The target is an HTH araC/xylS-type domain-containing protein from Pseudomonas putida.

Target sequence: MSLSLQGRLSRSRERLVKRLILDRLASGIEVQALADACYLSRSHFSRAFKRSTGVAPQLWIQQQRIVRARKLLRGSDLSLSQIALECGFCDQAHFCRSFARAVGDTPLGWRAGS

Starting antibody Fv, with VH and VL each numbered sequentially: VH: QVQLKQSDAELVKPGASVKISCKASGYNITKHKMHWVKQKPEQGLDWIGYIFPADGKIKYNEKFKDKVTLTADKSSSTASMHLNSLTSEDSAVYFCKRQKKNLYYWGQGTTLTVSS VL: DILMTQSHKFMSTSVGDRVSITCKASQDLADDVAWYQQKPGRSPKVLIYSASNRYTGVPDRFTGSGSGTDFTLTISNVQSEDLTDYFCQQYFSVLHTFGVGTKLELK

All structures and binding outcomes here are computed, and experiments might show something different.

## Trial 1: VH 32, VH 99 and VL 92

The first trial combines VH H32Y + VH Q99R + VL F92W. Initially, VH His32 grazes target Ala112, VH Gln99 lies against target Ser114 with a backbone-to-backbone hydrogen bond, and VL Phe92 rests on target Arg70, hydrogen-bonding to it through its own backbone.

The variant is predicted to bind more tightly and becomes the current lead. VH Tyr32 packs against Ala112, while VH Arg99 trades Ser114 for target Arg74, despite their like charges. VL Trp92 keeps the Arg70 interactions and also reaches target Val67. Broader packing may explain the gain, but this trial cannot apportion the credit.

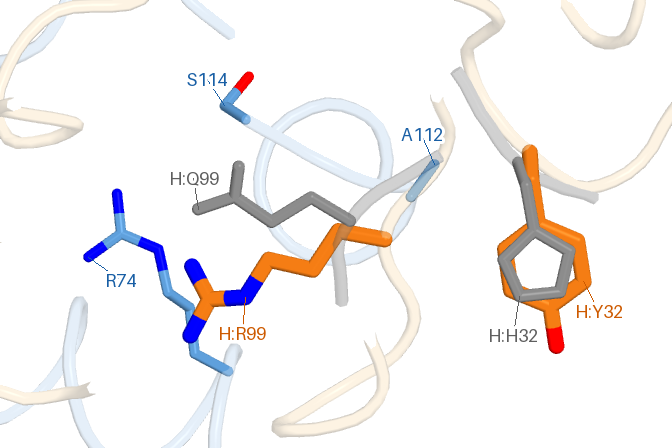
VH Q99R and VH H32Y with target Arg74, Ala112 and Ser114, the old binder overlaid on the new pose (old side chains gray, new ones orange, target residues blue). The close-ups each come from a single predicted structure, whose polar contacts are dashed; the text follows the consensus of the predictions, so the two can differ.

## Trial 2: VH 103

VH L103K replaces a CDR-H3 leucine that has no stable contact with the target. Predicted binding is essentially unchanged, and the current lead stays. The lysine also finds no partner, which probably explains why the added charge matters little.

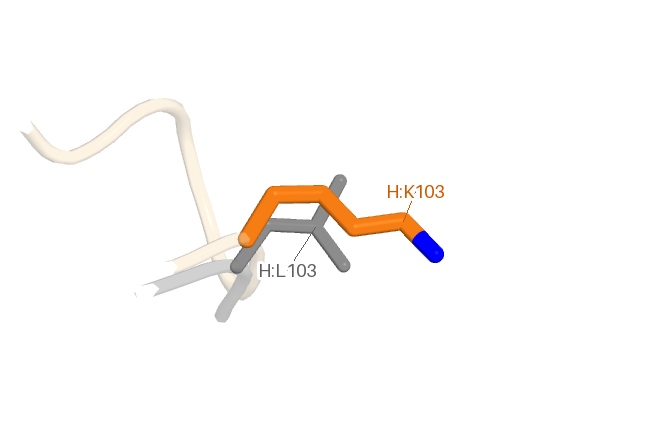
VH L103K, with no target residue near enough to draw.

## Trial 3: VL 93

VL S93V alters a CDR-L3 serine that only brushes target Arg70. This design is predicted to bind more weakly and is set aside. The valine makes no lasting contact, neighbouring VL Val94 loses its packing against target Asp105 and Trp110, and VH Phe52 loses target Gly109. A β-branched side chain here may disturb how the loop presents its other residues.

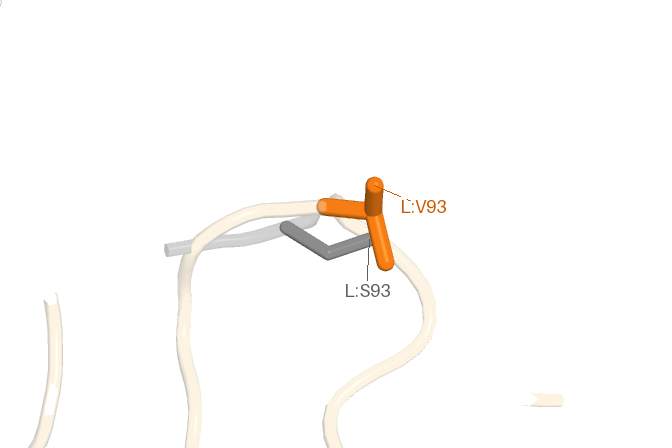
VL S93V, with no target residue within drawing range.

## Trial 4: VL 30

In CDR-L1, VL A30N replaces an alanine in marginal contact with target Val67. With asparagine, the Fv is predicted to bind more tightly, and the substitution is carried forward. The new residue hydrogen-bonds to target Lys71. Its amide likely offers the lysine a polar partner that a methyl group cannot.

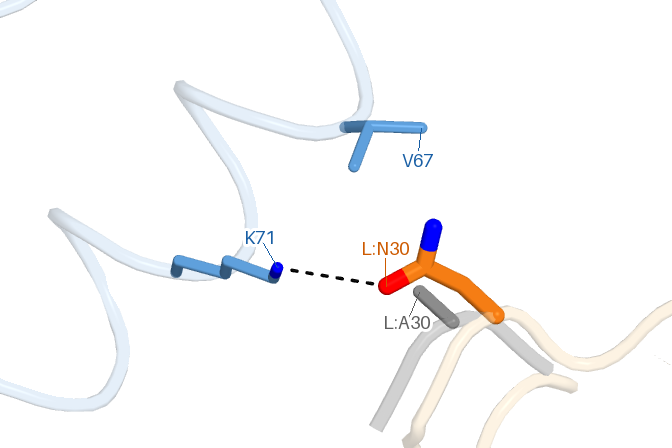
VL A30N with target Val67 and Lys71.

## Trial 5: VH 99, VL 30 and VL 94

The substitutions are VH R99K + VL N30P + VL V94F. In the current lead, VH Arg99 lies against target Arg74 and hydrogen-bonds to the target Ser114 backbone, VL Asn30 bonds to target Lys71, and VL Val94 contacts target Asp105 and Trp110.

The combination is predicted to bind far more weakly and is dropped. It cannot be placed reliably on the target, so its contacts are unknown. Proline's lack of a polar side chain, crowding by phenylalanine and lysine's shorter reach could each contribute.

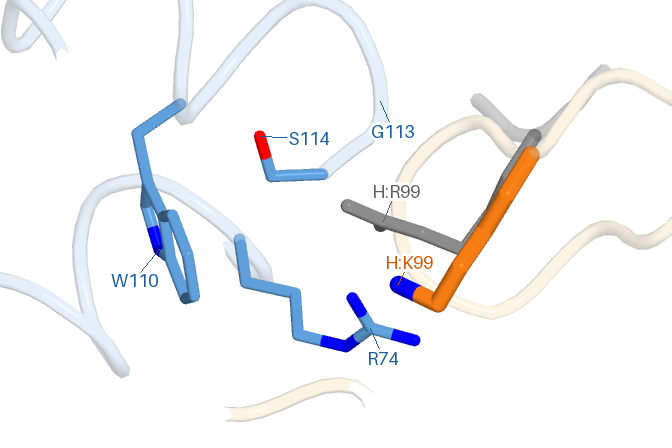
VH R99K, overlaid on the earlier design's pose, with target Arg74, Trp110, Gly113 and Ser114.

## Trial 6: VH 33, VH 104 and VL 91

This trial introduces VH K33R + VH Y104D + VL Y91D. VH Lys33 forms a salt bridge with target Asp105 and hydrogen bonds with target Gly109, Ala112 and Ser114. VH Tyr104 skims target Arg74, against which VL Tyr91 packs.

The resulting Fv is predicted to bind much more weakly, so the current lead stands. VH Arg33 keeps the salt bridge but loses the Ser114 bond and packing against Ala112. VH Asp104 has no steady partner, and VL Asp91 bonds to Arg74 through its backbone. Among other losses, VL Asn30 releases target Lys71. Disruption of the network around VH 33 is a plausible cause, although no substitution is isolated.

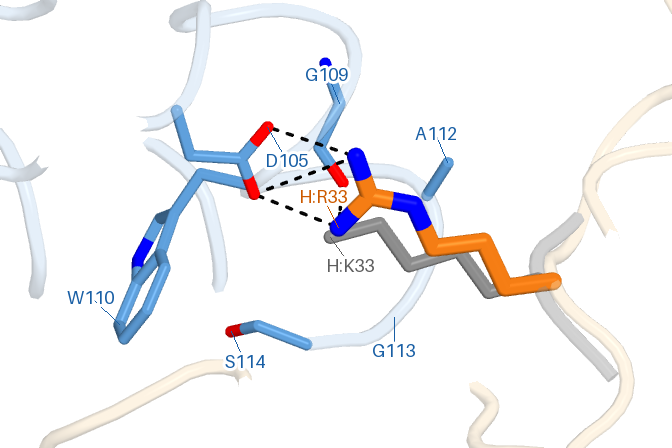
VH K33R with target Asp105, Gly109, Trp110, Ala112, Gly113 and Ser114.

## Trial 7: VL 91

VL Y91A removes the aromatic ring that rests against target Arg74. The alanine variant is predicted to bind more tightly and takes over as the current lead. The VL Ala91 backbone hydrogen-bonds to Arg74, and VL Asp32 switches its salt bridge from target Arg70 to Arg74, while VH Lys101 loses contact with target Ser76. Removing the ring probably gives Arg74 room to reach these polar partners.

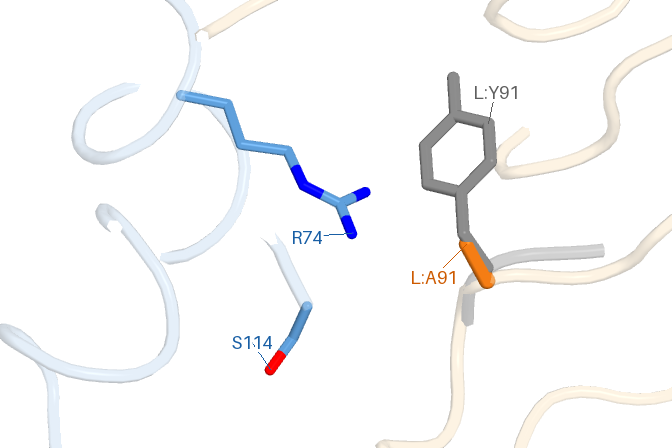
VL Y91A with target Arg74 and Ser114.

## Trial 8: VH 99

VH R99T replaces the arginine lying alongside the similarly charged target Arg74. The design is predicted to bind more weakly, and arginine is retained. Threonine only grazes target Ala112 and Gly113. The long side chain's packing thus seems to outweigh any charge repulsion.

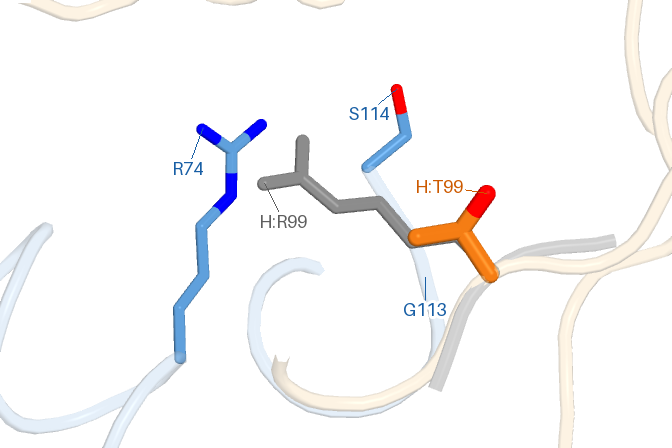
VH R99T with target Arg74, Gly113 and Ser114.

## Trial 9: Arginine at VH 32

VH Y32R exchanges the ring that covers target Ala112 for a flexible, charged side chain. Predicted binding stays about level, so tyrosine remains. The arginine still packs against Ala112 and adds a hydrogen bond to the target Arg111 backbone, whose benefit may be offset by the cost of ordering and desolvating the side chain.

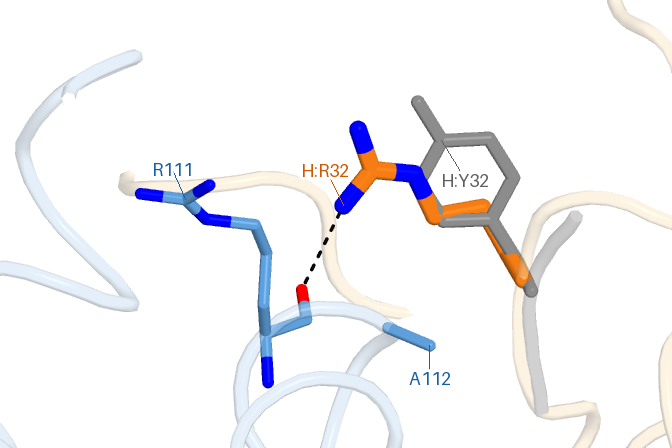
VH Y32R with target Arg111 and Ala112.

## Trial 10: Phenylalanine at VH 32

VH Y32F takes the hydroxyl off the same tyrosine beside target Ala112. No appreciable change in binding is predicted, and the current lead is kept. Phenylalanine preserves the packing, suggesting that the hydroxyl contributes little.

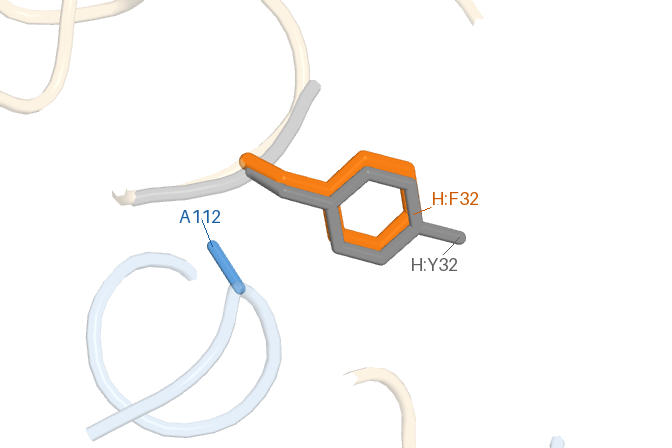
VH Y32F with target Ala112.

## Trial 11: Leucine at VL 30

VL N30L puts a nonpolar residue in place of the asparagine bonded to target Lys71. This variant is predicted to bind more weakly and is not adopted. Leucine packs against target Val67, and VL Asp32 regains a salt bridge with target Arg70. Apparently neither compensates for the lost hydrogen bond.

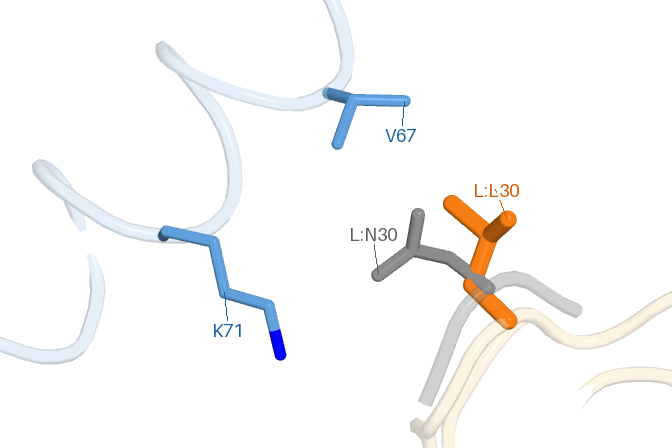
VL N30L with target Val67 and Lys71.

## Trial 12: VL 92

VL W92F restores the starting residue where tryptophan spans target Val67 and Arg70. The reverted design is predicted to bind more weakly, so tryptophan stays. Phenylalanine holds the Arg70 interactions, and VL Asp32 again pairs with Arg70, but the Val67 contact disappears. This isolates a substitution from the first trial and suggests that the larger indole helps by reaching Val67.

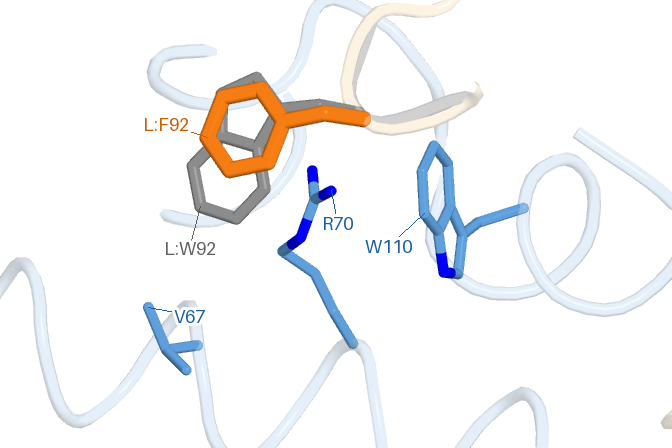
VL W92F with target Val67, Arg70 and Trp110.

## Trial 13: Tryptophan at VH 32

VH Y32W enlarges the ring resting on target Ala112. The variant is predicted to bind about as tightly as the current lead, which remains in place. Tryptophan makes the same contact, so its extra surface appears to go unused.

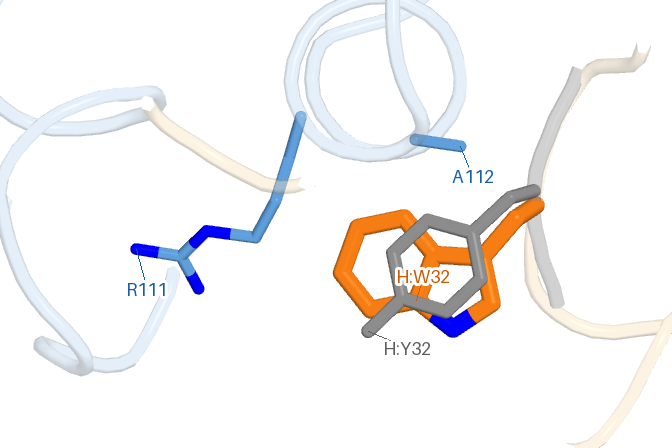
VH Y32W with target Arg111 and Ala112.

## Trial 14: VH 57

In CDR-H2, VH K57S shortens a lysine with no persistent target contact. The binding prediction hardly moves, and the substitution is not kept. Serine is equally unengaged, consistent with a peripheral position.

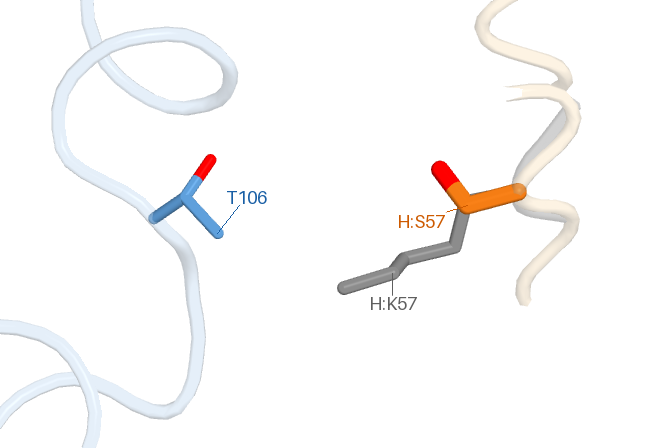
VH K57S with target Thr106.

## Trial 15: Alanine at VH 31

VH K31A truncates a lysine that just reaches target Ala112. Binding is predicted to be similar, leaving the current lead unchanged. Alanine keeps the same faint contact, so the lysine's charge seems dispensable.

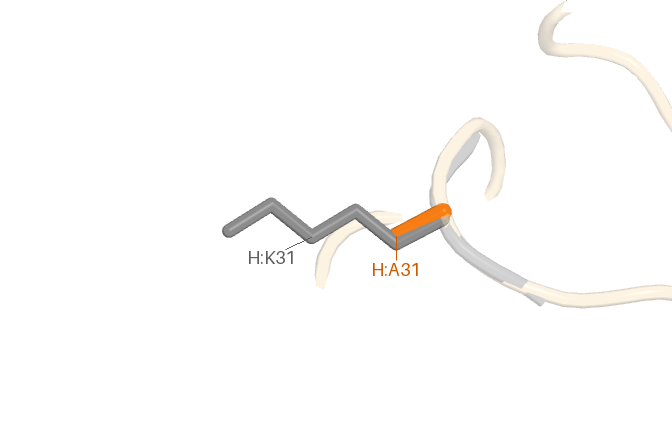
VH K31A, with no target residue close enough to show.

## Trial 16: Tyrosine at VH 31

VH K31Y places an aromatic ring where that lysine brushes target Ala112. The predicted effect on binding is negligible, and lysine stays. Tyrosine also merely skims Ala112, suggesting that side chains here have little to engage.

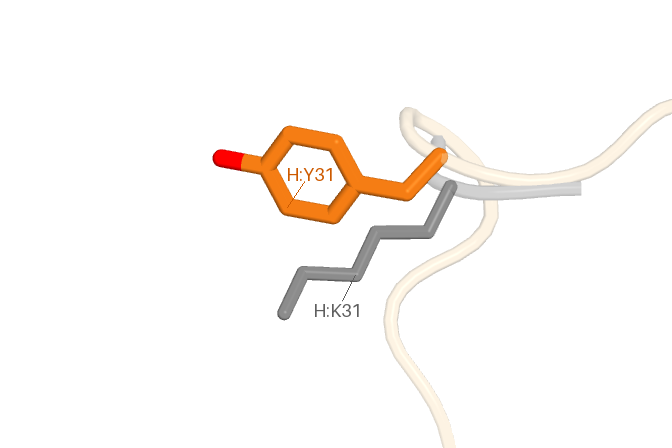
VH K31Y, with no target residue near enough to appear.

## Trial 17: Leucine at VH 99

VH R99L substitutes a hydrophobic residue for the arginine packed against target Arg74. With leucine, the Fv is predicted to bind more weakly, and the current lead is retained. Leucine contacts Arg74 and target Gly113, and other binder residues gain contacts with Gly113 and target Ser114. However, Arg74 loses its salt bridge to VL Asp32 and its packing with VH Lys101, and VH Phe52 leaves target Gly109. Taken with the threonine result, this suggests that arginine both supplies packing and helps organize the surroundings of Arg74.

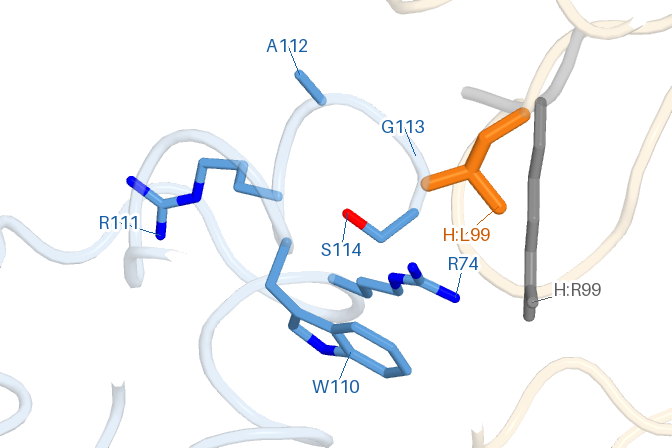
VH R99L with target Arg74 and Trp110 through Ser114.

## The final design and the target's preferences

The best design is that of trial 7, which carries VH H32Y + VH Q99R + VL A30N + VL Y91A + VL F92W. It is predicted to bind far more tightly than the starting Fv, with a confidently modelled interface.

Final sequences: VH: QVQLKQSDAELVKPGASVKISCKASGYNITKYKMHWVKQKPEQGLDWIGYIFPADGKIKYNEKFKDKVTLTADKSSSTASMHLNSLTSEDSAVYFCKRRKKNLYYWGQGTTLTVSS VL: DILMTQSHKFMSTSVGDRVSITCKASQDLNDDVAWYQQKPGRSPKVLIYSASNRYTGVPDRFTGSGSGTDFTLTISNVQSEDLTDYFCQQAWSVLHTFGVGTKLELK

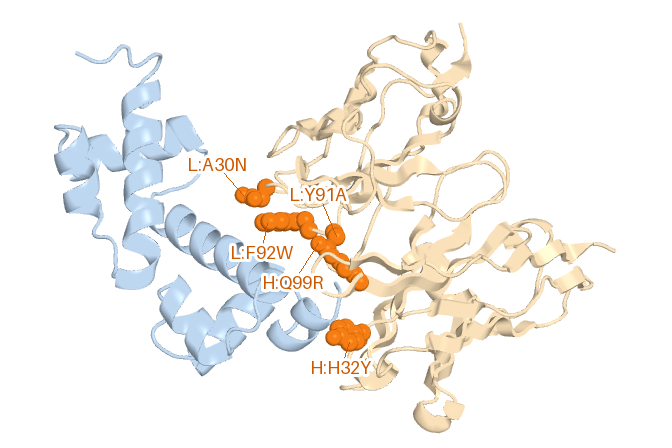
The final complex, with the target pale blue, the binder pale orange and side chains that differ from the start as orange spheres.

The predictions favor a binder that closely engages the target helix bearing Val67, Arg70, Lys71 and Arg74. This calls for a large aromatic at VL 92, a hydrogen-bonding side chain at VL 30, a small residue at VL 91 and arginine at VH 99. Salt bridges accompany these contacts, from VL Asp31, VL Asp32 and VH Lys101 to target Lys71, Arg74 and Asp77, respectively.

Near the target's C-terminus, VH Lys33 supplies a salt bridge and hydrogen bonds, while VH Phe52 and VL Val94 provide nonpolar packing, although none is varied alone. VH 32 accepts tyrosine, phenylalanine, tryptophan or arginine against target Ala112, and the substitutions tried at VH 31, 57 and 103 make little difference. The predictions disfavor threonine or leucine at VH 99, leucine at VL 30, a smaller ring at VL 92 and valine at VL 93.